Designing a minibinder against a sea anemone toxin

DELTA-actitoxin-Afr1e is a pore-forming toxin from the sea anemone Actinia fragacea. The site in question consists mostly of loops, with some strand and helix, and is rich in basic and aromatic side chains.

The target sequence: SADVAGAVIDGAGLGFDVLKTVLEALGNVKRKIAVGIDNESGRTWTAMNTYFRSGTSDIVLPHKVAHGKALLYNGQKNRGPVATGVVGVIAYSMSDGNTLAVLFSVPYDYNWYSNWWNVRVYKGQKRANQRMYEELYYHRSPFRGDNGWHSRSLGYGLKSRGFMNSSGHAILEIHVTKA

The 73-residue starting binder: MKVDRVERLAPNEVRFYDEDGEVLATIRMDIHPDGNADFDINLHVPLPNPHALPAEMQAALRRMYEELKAAQQ

Here is the predicted structure of the unmutated complex.
């Protein structure tokens, strides 16, 4: 498969070079994001949805992500005269019956706000929605997009390691592995 | 937070003030060739919604957008 948003690639190929290519394929706007999520979980992931609090994407999530593969995705500010960032939650159903949820948040203003991200596993099947966004952004210990790597246990035999930069041309790279 | 006055600093730049005269935000707009608008946003105070500008500010930005599009004819 090609290294473009909406593709599934070999997980070993996920990195900044691929994500920069995804990002550069978007228009020249001040708020956009490339997202890469590597599935080393031993489970198969099936797309549920993306919830956008603000911003949009021109593509749908890759439908299936096998163990050893990574998904590529993107988003950008709303088109037209609307001053937004790009903020949302990606939800994937996992073959163990639970839901992988990934928050991305690139705000419209950096004087008071910062990039944030989060990754959590929810018990059962849960679509991304405003409530899940609120939980991940306000209540479930998001990581700041600080140009560094951060890790956490996800429960369910899983852990994560991820990186988000601090700029409006954002890269979010997450690796989900067996604990 | 309430927008009281809007000042046009340049054809593509506006400043918003509250009723006490304090600056709320300064926003510059650039319109790309495809008609999409992009923004440099500098908030002087935190706003209630971290992901959306208040409606009064968005309305002012839309008005500015239409004026700039018309001037590009």
């Amino acid at each position: 498969s090609a290294d473009v948003a909406g593709a599934v690639i070999d997980g070993a190929g996920l990195g900044f070079d691929v994500l920069k290519t995804v990002l550069e394929a978007l228009g020249n706007v001040k708020r956009k994001i490339a997202v890469g999520i590597d599935n080393e979980s031993g489970r198969t992931w099936t797309a549920m949805n993306t919830y956008f609090r603000s911003g949009t994407s021109d593509i749908v999530l890759p439908h299936k992500v096998a163990h050893g593969k990574a998904l590529l995705y993107n988003g950008q500010k709303n088109r037209g005269p609307v001053a937004t960032g790009v903020v949302g939650v990606i939800a994937y159903s996992m073959s163990d019956g639970n839901t992988l949820a990934v928050l991305f948040s690139v705000p419209y203003d950096y004087n008071w706000y910062s990039n944030w991200w989060n990754v959590r596993v929810y018990k059962g099947q849960k679509r991304a929605n405003q409530r899940m966004y609120e939980e991940l952004y306000y209540h479930r210990s998001p990581f700041r997009g600080d140009n560094g790597w951060h890790s956490r246990s996800l429960g369910y035999g899983l852990k994560s390691r991820g990186f988000m930069n601090s700029s409006g041309h954002a890269i979010l790279e997450i690796h989900v592995t067996k604990a | 937070m309430k927008v009281d006055r809007v000042e046009r600093l340049a054809p593509n730049e506006v400043r918003f003030y509250d009723e006490d005269g304090e600056v709320l935000a300064t926003i510059r707009m650039d319109i790309h060739p495809d008609g999409n608008a992009d923004f440099d946003i500098n908030l002087h105070v935190p706003l209630p919604n971290p992901h959306a500008l208040p409606a009064e500010m968005q309305a002012a930005l839309r008005r500015m957008y239409e004026e700039l599009k018309a001037a590009q004819q």

Every structure and binding effect described here is computed, and none is an experimental measurement. Each round makes substitutions in the current lead, the best binder so far.

1. What does Asn36→Asp/Ala37→Trp do in the binder's fourth strand? Predicted affinity is lower, so the starting design stays. Originally, binder Asn36 rests against target Arg79 and hydrogen-bonds to the Gly80 backbone, while binder Ala37 makes a backbone hydrogen bond to target Lys77. The variant cannot be placed reliably, so its contacts offer no explanation.

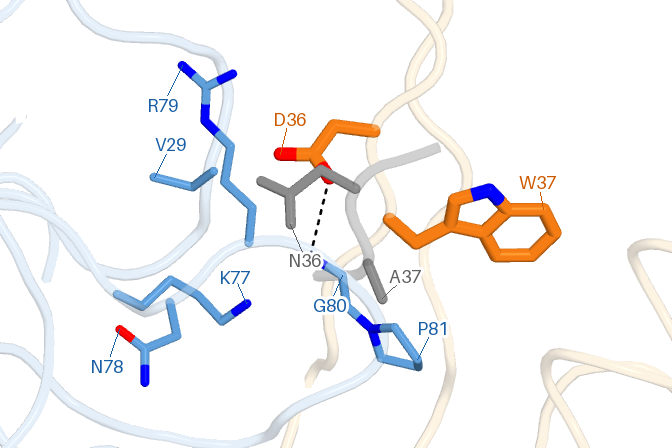
Asn36→Asp/Ala37→Trp, with old side chains in gray, new ones in orange and target residues, including Lys77, Arg79 and Gly80, in blue. In every panel, a dashed line is a polar contact in that particular model; the discussion ignores those that don't recur across predictions.

2. How does Asp38→Gln/Asp40→Gln/His44→Met fare? It is predicted to diminish binding and is dropped. Binder Gln38 keeps the contacts with target Val29 and Lys30, and Met44, like histidine, only grazes target Trp112. Binder Gln40 loses the salt bridge to target Lys30, a plausible cause, though binder Leu43 and His51 also lose contacts.

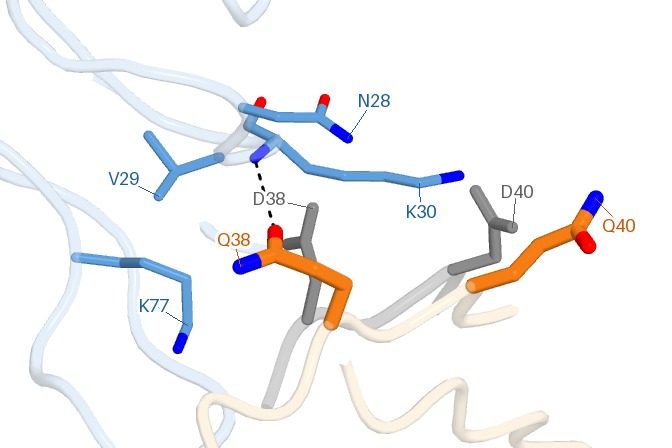
Asp38→Gln/Asp40→Gln beside target Val29, Lys30 and Lys77.

3. What about Phe39→Gln alone? The modelled interface deteriorates, and phenylalanine stays. Its ring lies against target Lys77, Pro81, Val82 and Ala83. Glutamine keeps only the Ala83 packing and hydrogen-bonds to the backbone of target Gly80 and Pro81, apparently a poor exchange for covering a largely nonpolar patch.

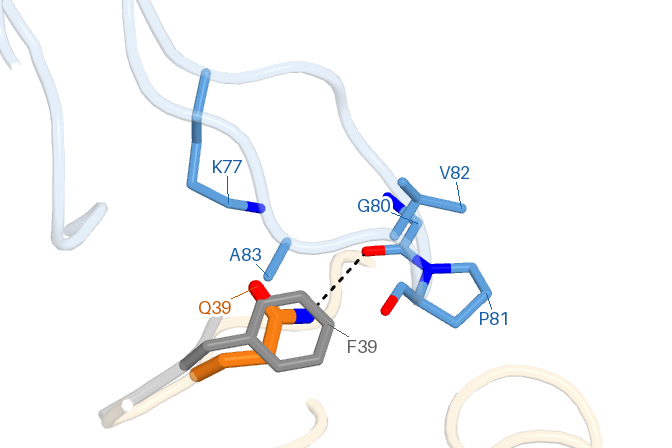
Phe39→Gln with target Lys77, Pro81, Val82 and Ala83.

4. What happens with Asn36→Asp by itself? Predicted affinity is higher, and this becomes the current lead. Aspartate preserves asparagine's shape and contacts while adding salt bridges to target Lys77 and Arg79, which probably explains the gain. That points to the bulky binder Trp37 as the problem in round 1.

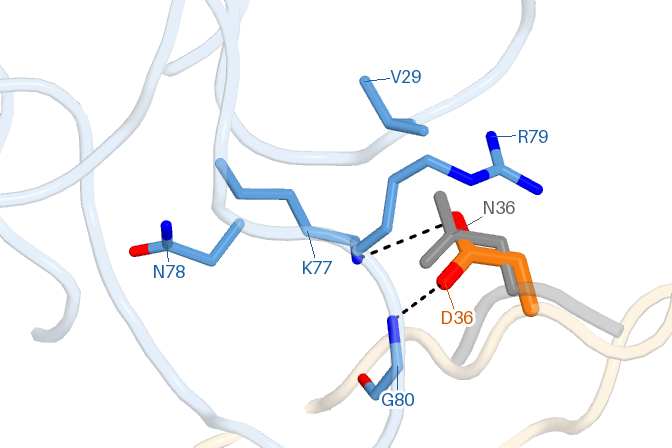
Asn36→Asp near target Lys77, Arg79 and Gly80.

5. Where does Ile41→Val/Asn49→Ser/Ala52→Glu take the design? The trio is predicted to boost binding and is carried forward. Binder Val41 retains the packing against target Tyr108, and binder Ser49 the backbone hydrogen bond to it. Binder Glu52 brings a negative charge near target Arg53, which may help, but contact is slight and no substitution can be credited separately.

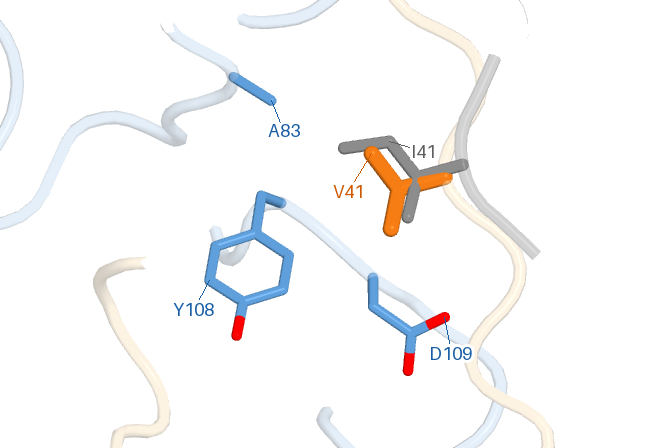
Ile41→Val with target Ala83, Tyr108 and Asp109.

6. What comes of His44→Leu/Ser49→Ile in the binder's loop? Predicted affinity is about the same, so the current lead stands. Binder position 44 still just brushes target Trp112. Binder Ile49 gives up the backbone hydrogen bond to target Tyr108, but new contacts, including binder Leu47 against that tyrosine, may compensate.

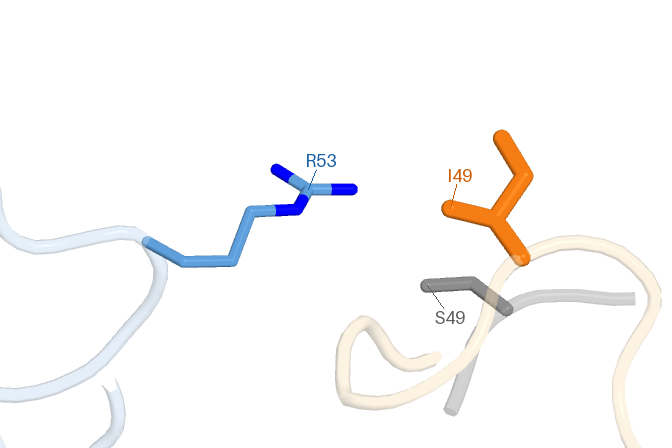
Ser49→Ile beside target Arg53.

7. Does Ile31→Leu/Leu47→Phe change anything? The modelled interface is essentially unchanged, and the pair is not kept. Binder position 31 has no lasting contact with the target either way. Binder Phe47 retains the backbone hydrogen bond to target Tyr113, a kind of contact that need not depend on the side chain.

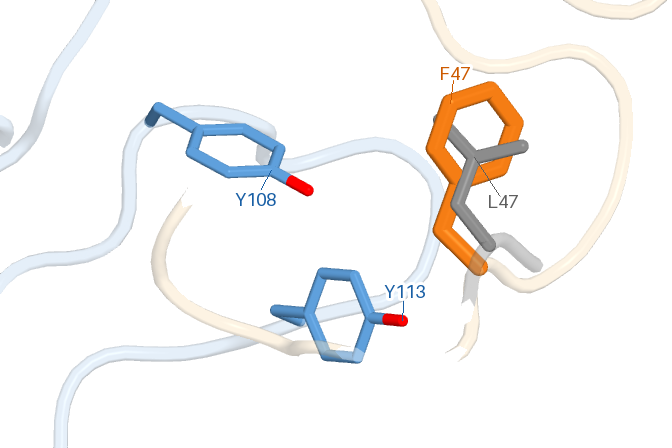
Leu47→Phe with target Tyr108 and Tyr113.

8. What is the effect of Ala37→Val/Glu52→Lys? Predicted affinity is far lower, and both are discarded. Binder Lys52 puts a positive charge close to target Arg53. Binder Val37 adds packing against target Gly80 and Pro81, but binder Asp34 and Asp36 lose their salt bridges to target Arg79 and Lys77, respectively. Repulsion, crowding or both could be responsible.

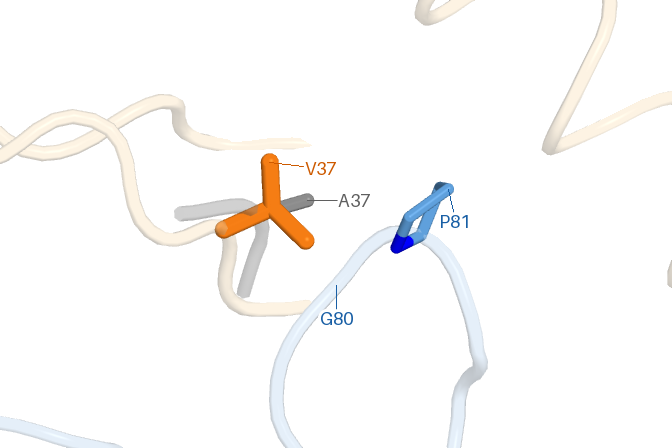
Ala37→Val next to target Gly80 and Pro81.

9. How does the binder respond to Asn42→Ser/His44→Trp/Pro46→Phe? The modelled interface deteriorates sharply, and the current lead stays. Beforehand, binder Pro46 sits against target Trp112, while binder Asn42 and His44 make only glancing contacts. The variant has no dependable pose, so the idea that proline holds the loop in shape remains a guess.

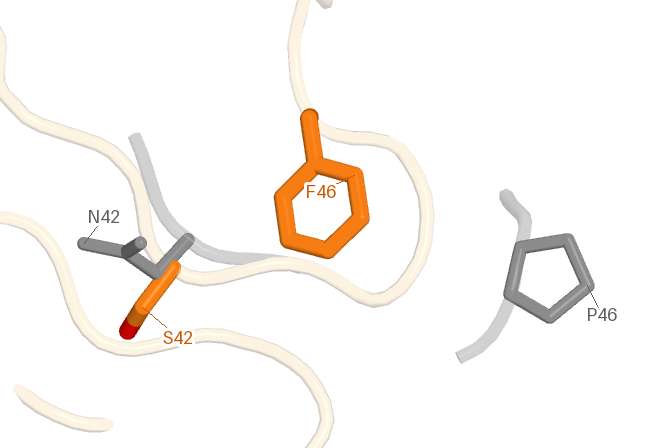
Asn42→Ser/Pro46→Phe, with the old binder overlaid on the new pose and no target residue near enough to draw.

10. And Asp36→Gln/Leu47→Trp? Predicted affinity hardly moves, and neither is adopted. Binder Gln36 trades the salt bridge to target Lys77 for a hydrogen bond and still leans on target Arg79. Binder Trp47 keeps the backbone bond to target Tyr113. A neutral residue at 36 thus seems tolerable, at least in this pairing.

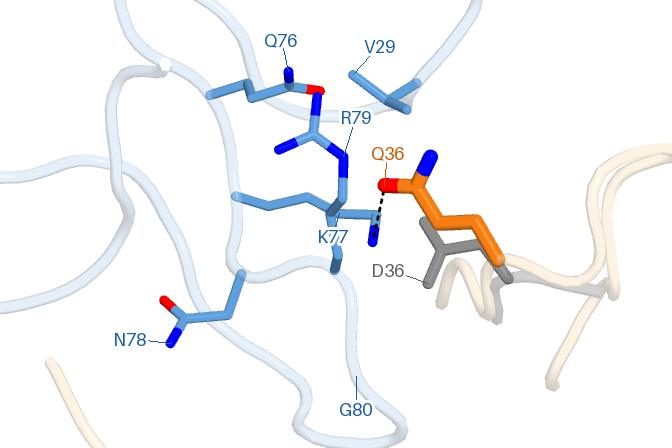
Asp36→Gln among target Lys77, Arg79 and Gly80.

11. What follows from Asp30→His/Val41→Ile? The pair is predicted to diminish binding and is set aside. Binder Ile41 lies against target Tyr108 just as valine does. In the third strand, binder Asp30 forms a salt bridge with target Lys30, which histidine hardly reaches, making the lost charge the likelier cause.

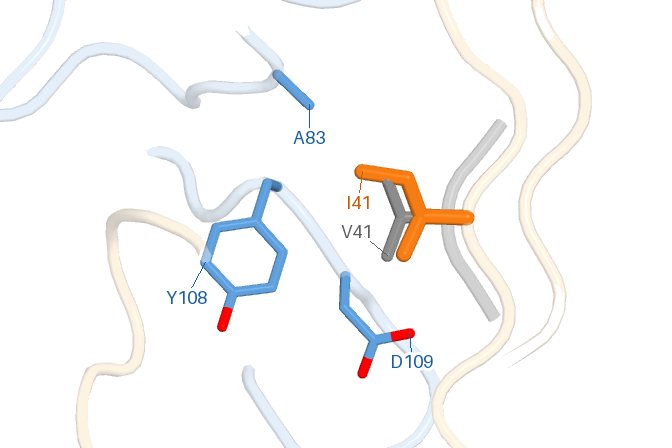
Val41→Ile near target Ala83, Tyr108 and Asp109.

12. How does Asp30→Arg/Val45→Ile compare? Predicted affinity is lower than for the current lead, which is retained. Binder Ile45 gains a backbone hydrogen bond to target Trp112, but binder Arg30 forfeits the salt bridge to target Lys30 and only skims Asn28. Together with round 11, this suggests a preference for an acid here, though neither round isolates it.

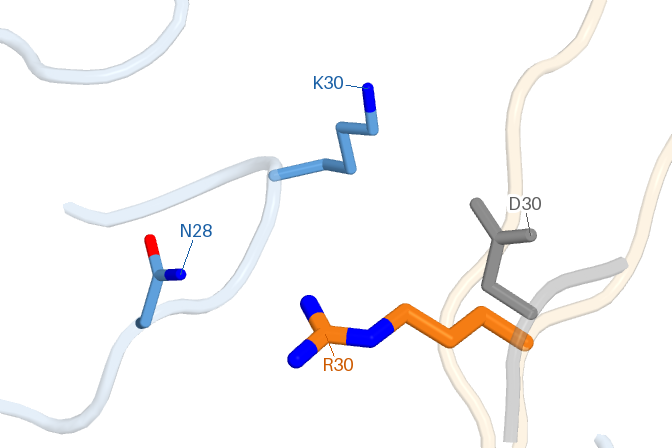
Asp30→Arg with target Asn28 and Lys30.

13. What does Val41→His/Pro46→Tyr bring? It is predicted to diminish binding greatly and goes no further. Binder Val41 and Pro46 normally nestle against target Tyr108 and Trp112, respectively. Larger, more polar replacements may fit these rings poorly, but no trustworthy pose emerges to show it.

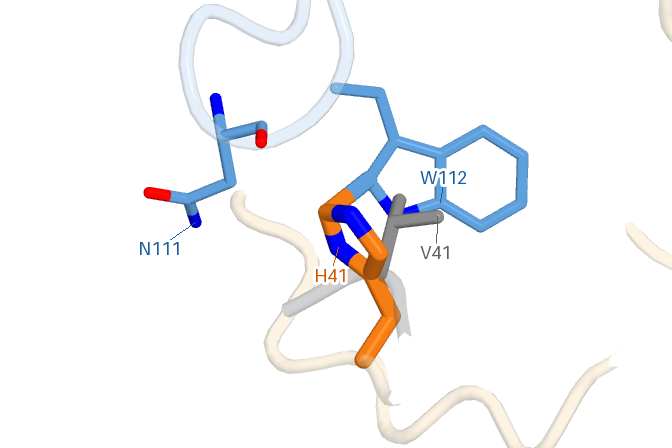
Val41→His with target Asn111 and Trp112, the old binder overlaid on the new pose.

14. What about Glu22→Arg/Leu47→Phe? The modelled interface improves slightly, making this the current lead. Binder position 22 makes no consistent target contact, and Phe47 keeps the backbone bond to target Tyr113. As in round 7, binder Val45 gains a backbone bond to target Trp112 while binder Leu43 loses its packing there. The contacts do not explain the small gain.

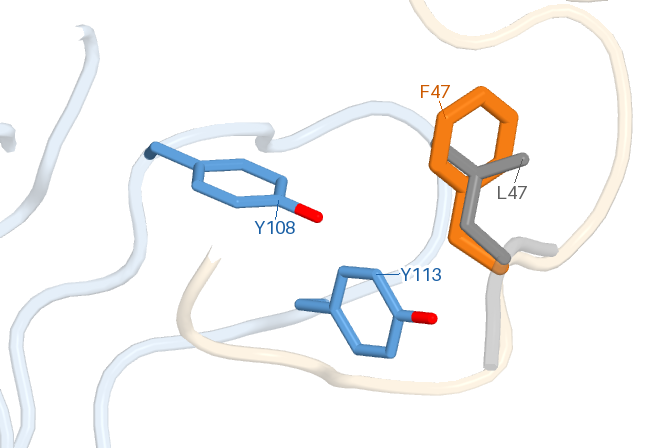
Leu47→Phe beside target Tyr108 and Tyr113.

15. How does His44→Met/Pro50→Asp turn out? Predicted affinity is lower, so the pair is dropped. Binder position 44 stays peripheral. Binder Pro50 lies against target Tyr113 and Tyr137, whereas aspartate swaps the Tyr137 packing for a hydrogen bond. A rigid, nonpolar ring may suit these tyrosines better than a charge does.

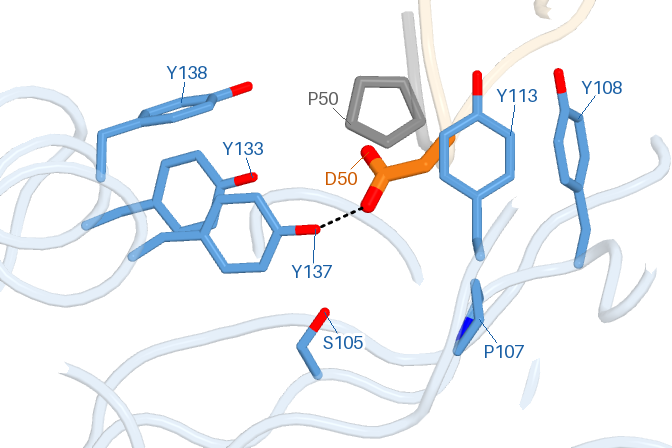
Pro50→Asp among target residues including Tyr113, Tyr133 and Tyr137.

16. Does Arg62→Leu in the binder's helix matter? Predicted affinity is roughly level, and arginine stays. Both side chains rest on target Pro81, suggesting that a hydrocarbon surface is enough there. Binder Asp34 and Asp36 lose their salt bridges to target Arg79 without an evident net cost.

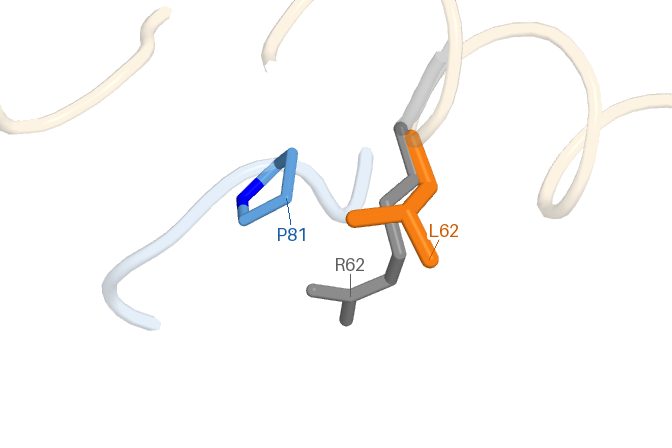
Arg62→Leu next to target Pro81.

17. What results from Asp38→Phe/Ser49→Trp/Glu52→Leu? The modelled interface deteriorates severely, and the set is rejected. In the current lead, Asp38 fits against target Val29, Lys30 and Lys77. Binder Ser49 and Glu52 make backbone bonds to target Tyr108, and Glu52 now forms a salt bridge with target Arg53. Added bulk and lost charge are both suspects, but the variant's placement is too uncertain to tell.

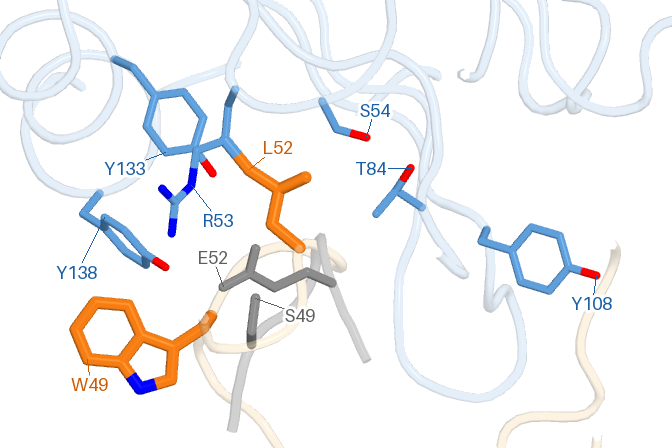
Ser49→Trp/Glu52→Leu with target residues including Arg53, Tyr108 and Tyr133.

The best design is the one from round 14, carrying Glu22→Arg/Asn36→Asp/Ile41→Val/Leu47→Phe/Asn49→Ser/Ala52→Glu. Its predicted affinity is far higher than the starting binder's, and its interface is modelled with confidence.

Its sequence: MKVDRVERLAPNEVRFYDEDGRVLATIRMDIHPDGDADFDVNLHVPFPSPHELPAEMQAALRRMYEELKAAQQ

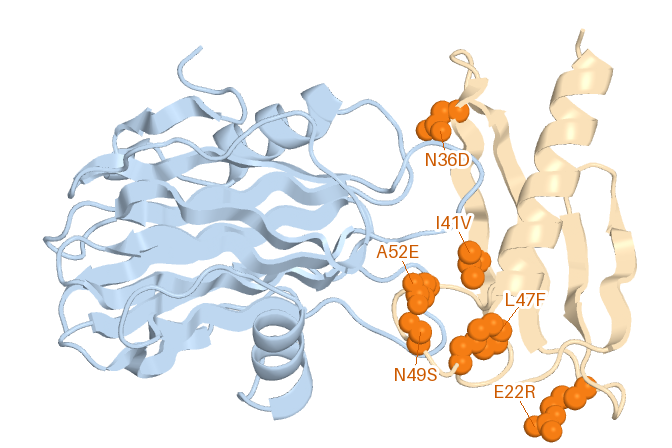
The whole final complex, with the target in pale blue, the binder in pale orange and side chains that differ from the start as orange spheres.

So what does this target want? The predictions favor acids facing its basic residues: binder Asp30 and Asp40 at target Lys30, binder Asp36 at target Lys77 and Arg79, and binder Glu52 at target Arg53. Only Asp36 is tested alone, and even there glutamine is tolerated in one pairing.

They also favor nonpolar packing, with binder Phe39 over target Pro81 to Ala83, and the binder's compact Val41, Pro46 and Pro50 against target Tyr108, Trp112 and Tyr113/Tyr137, respectively. Binder Leu43 and His51 make extensive contacts but are never varied. Binder position 47 bonds through the backbone and accepts several large hydrophobic residues, while position 62 takes arginine or leucine.

The predictions argue against glutamine at binder position 39 and bulk at 37. With less certainty, because the substitutions come in groups, they also disfavor a positive charge at 52, removing the acids around target Lys30, and replacing the binder's prolines at 46 and 50.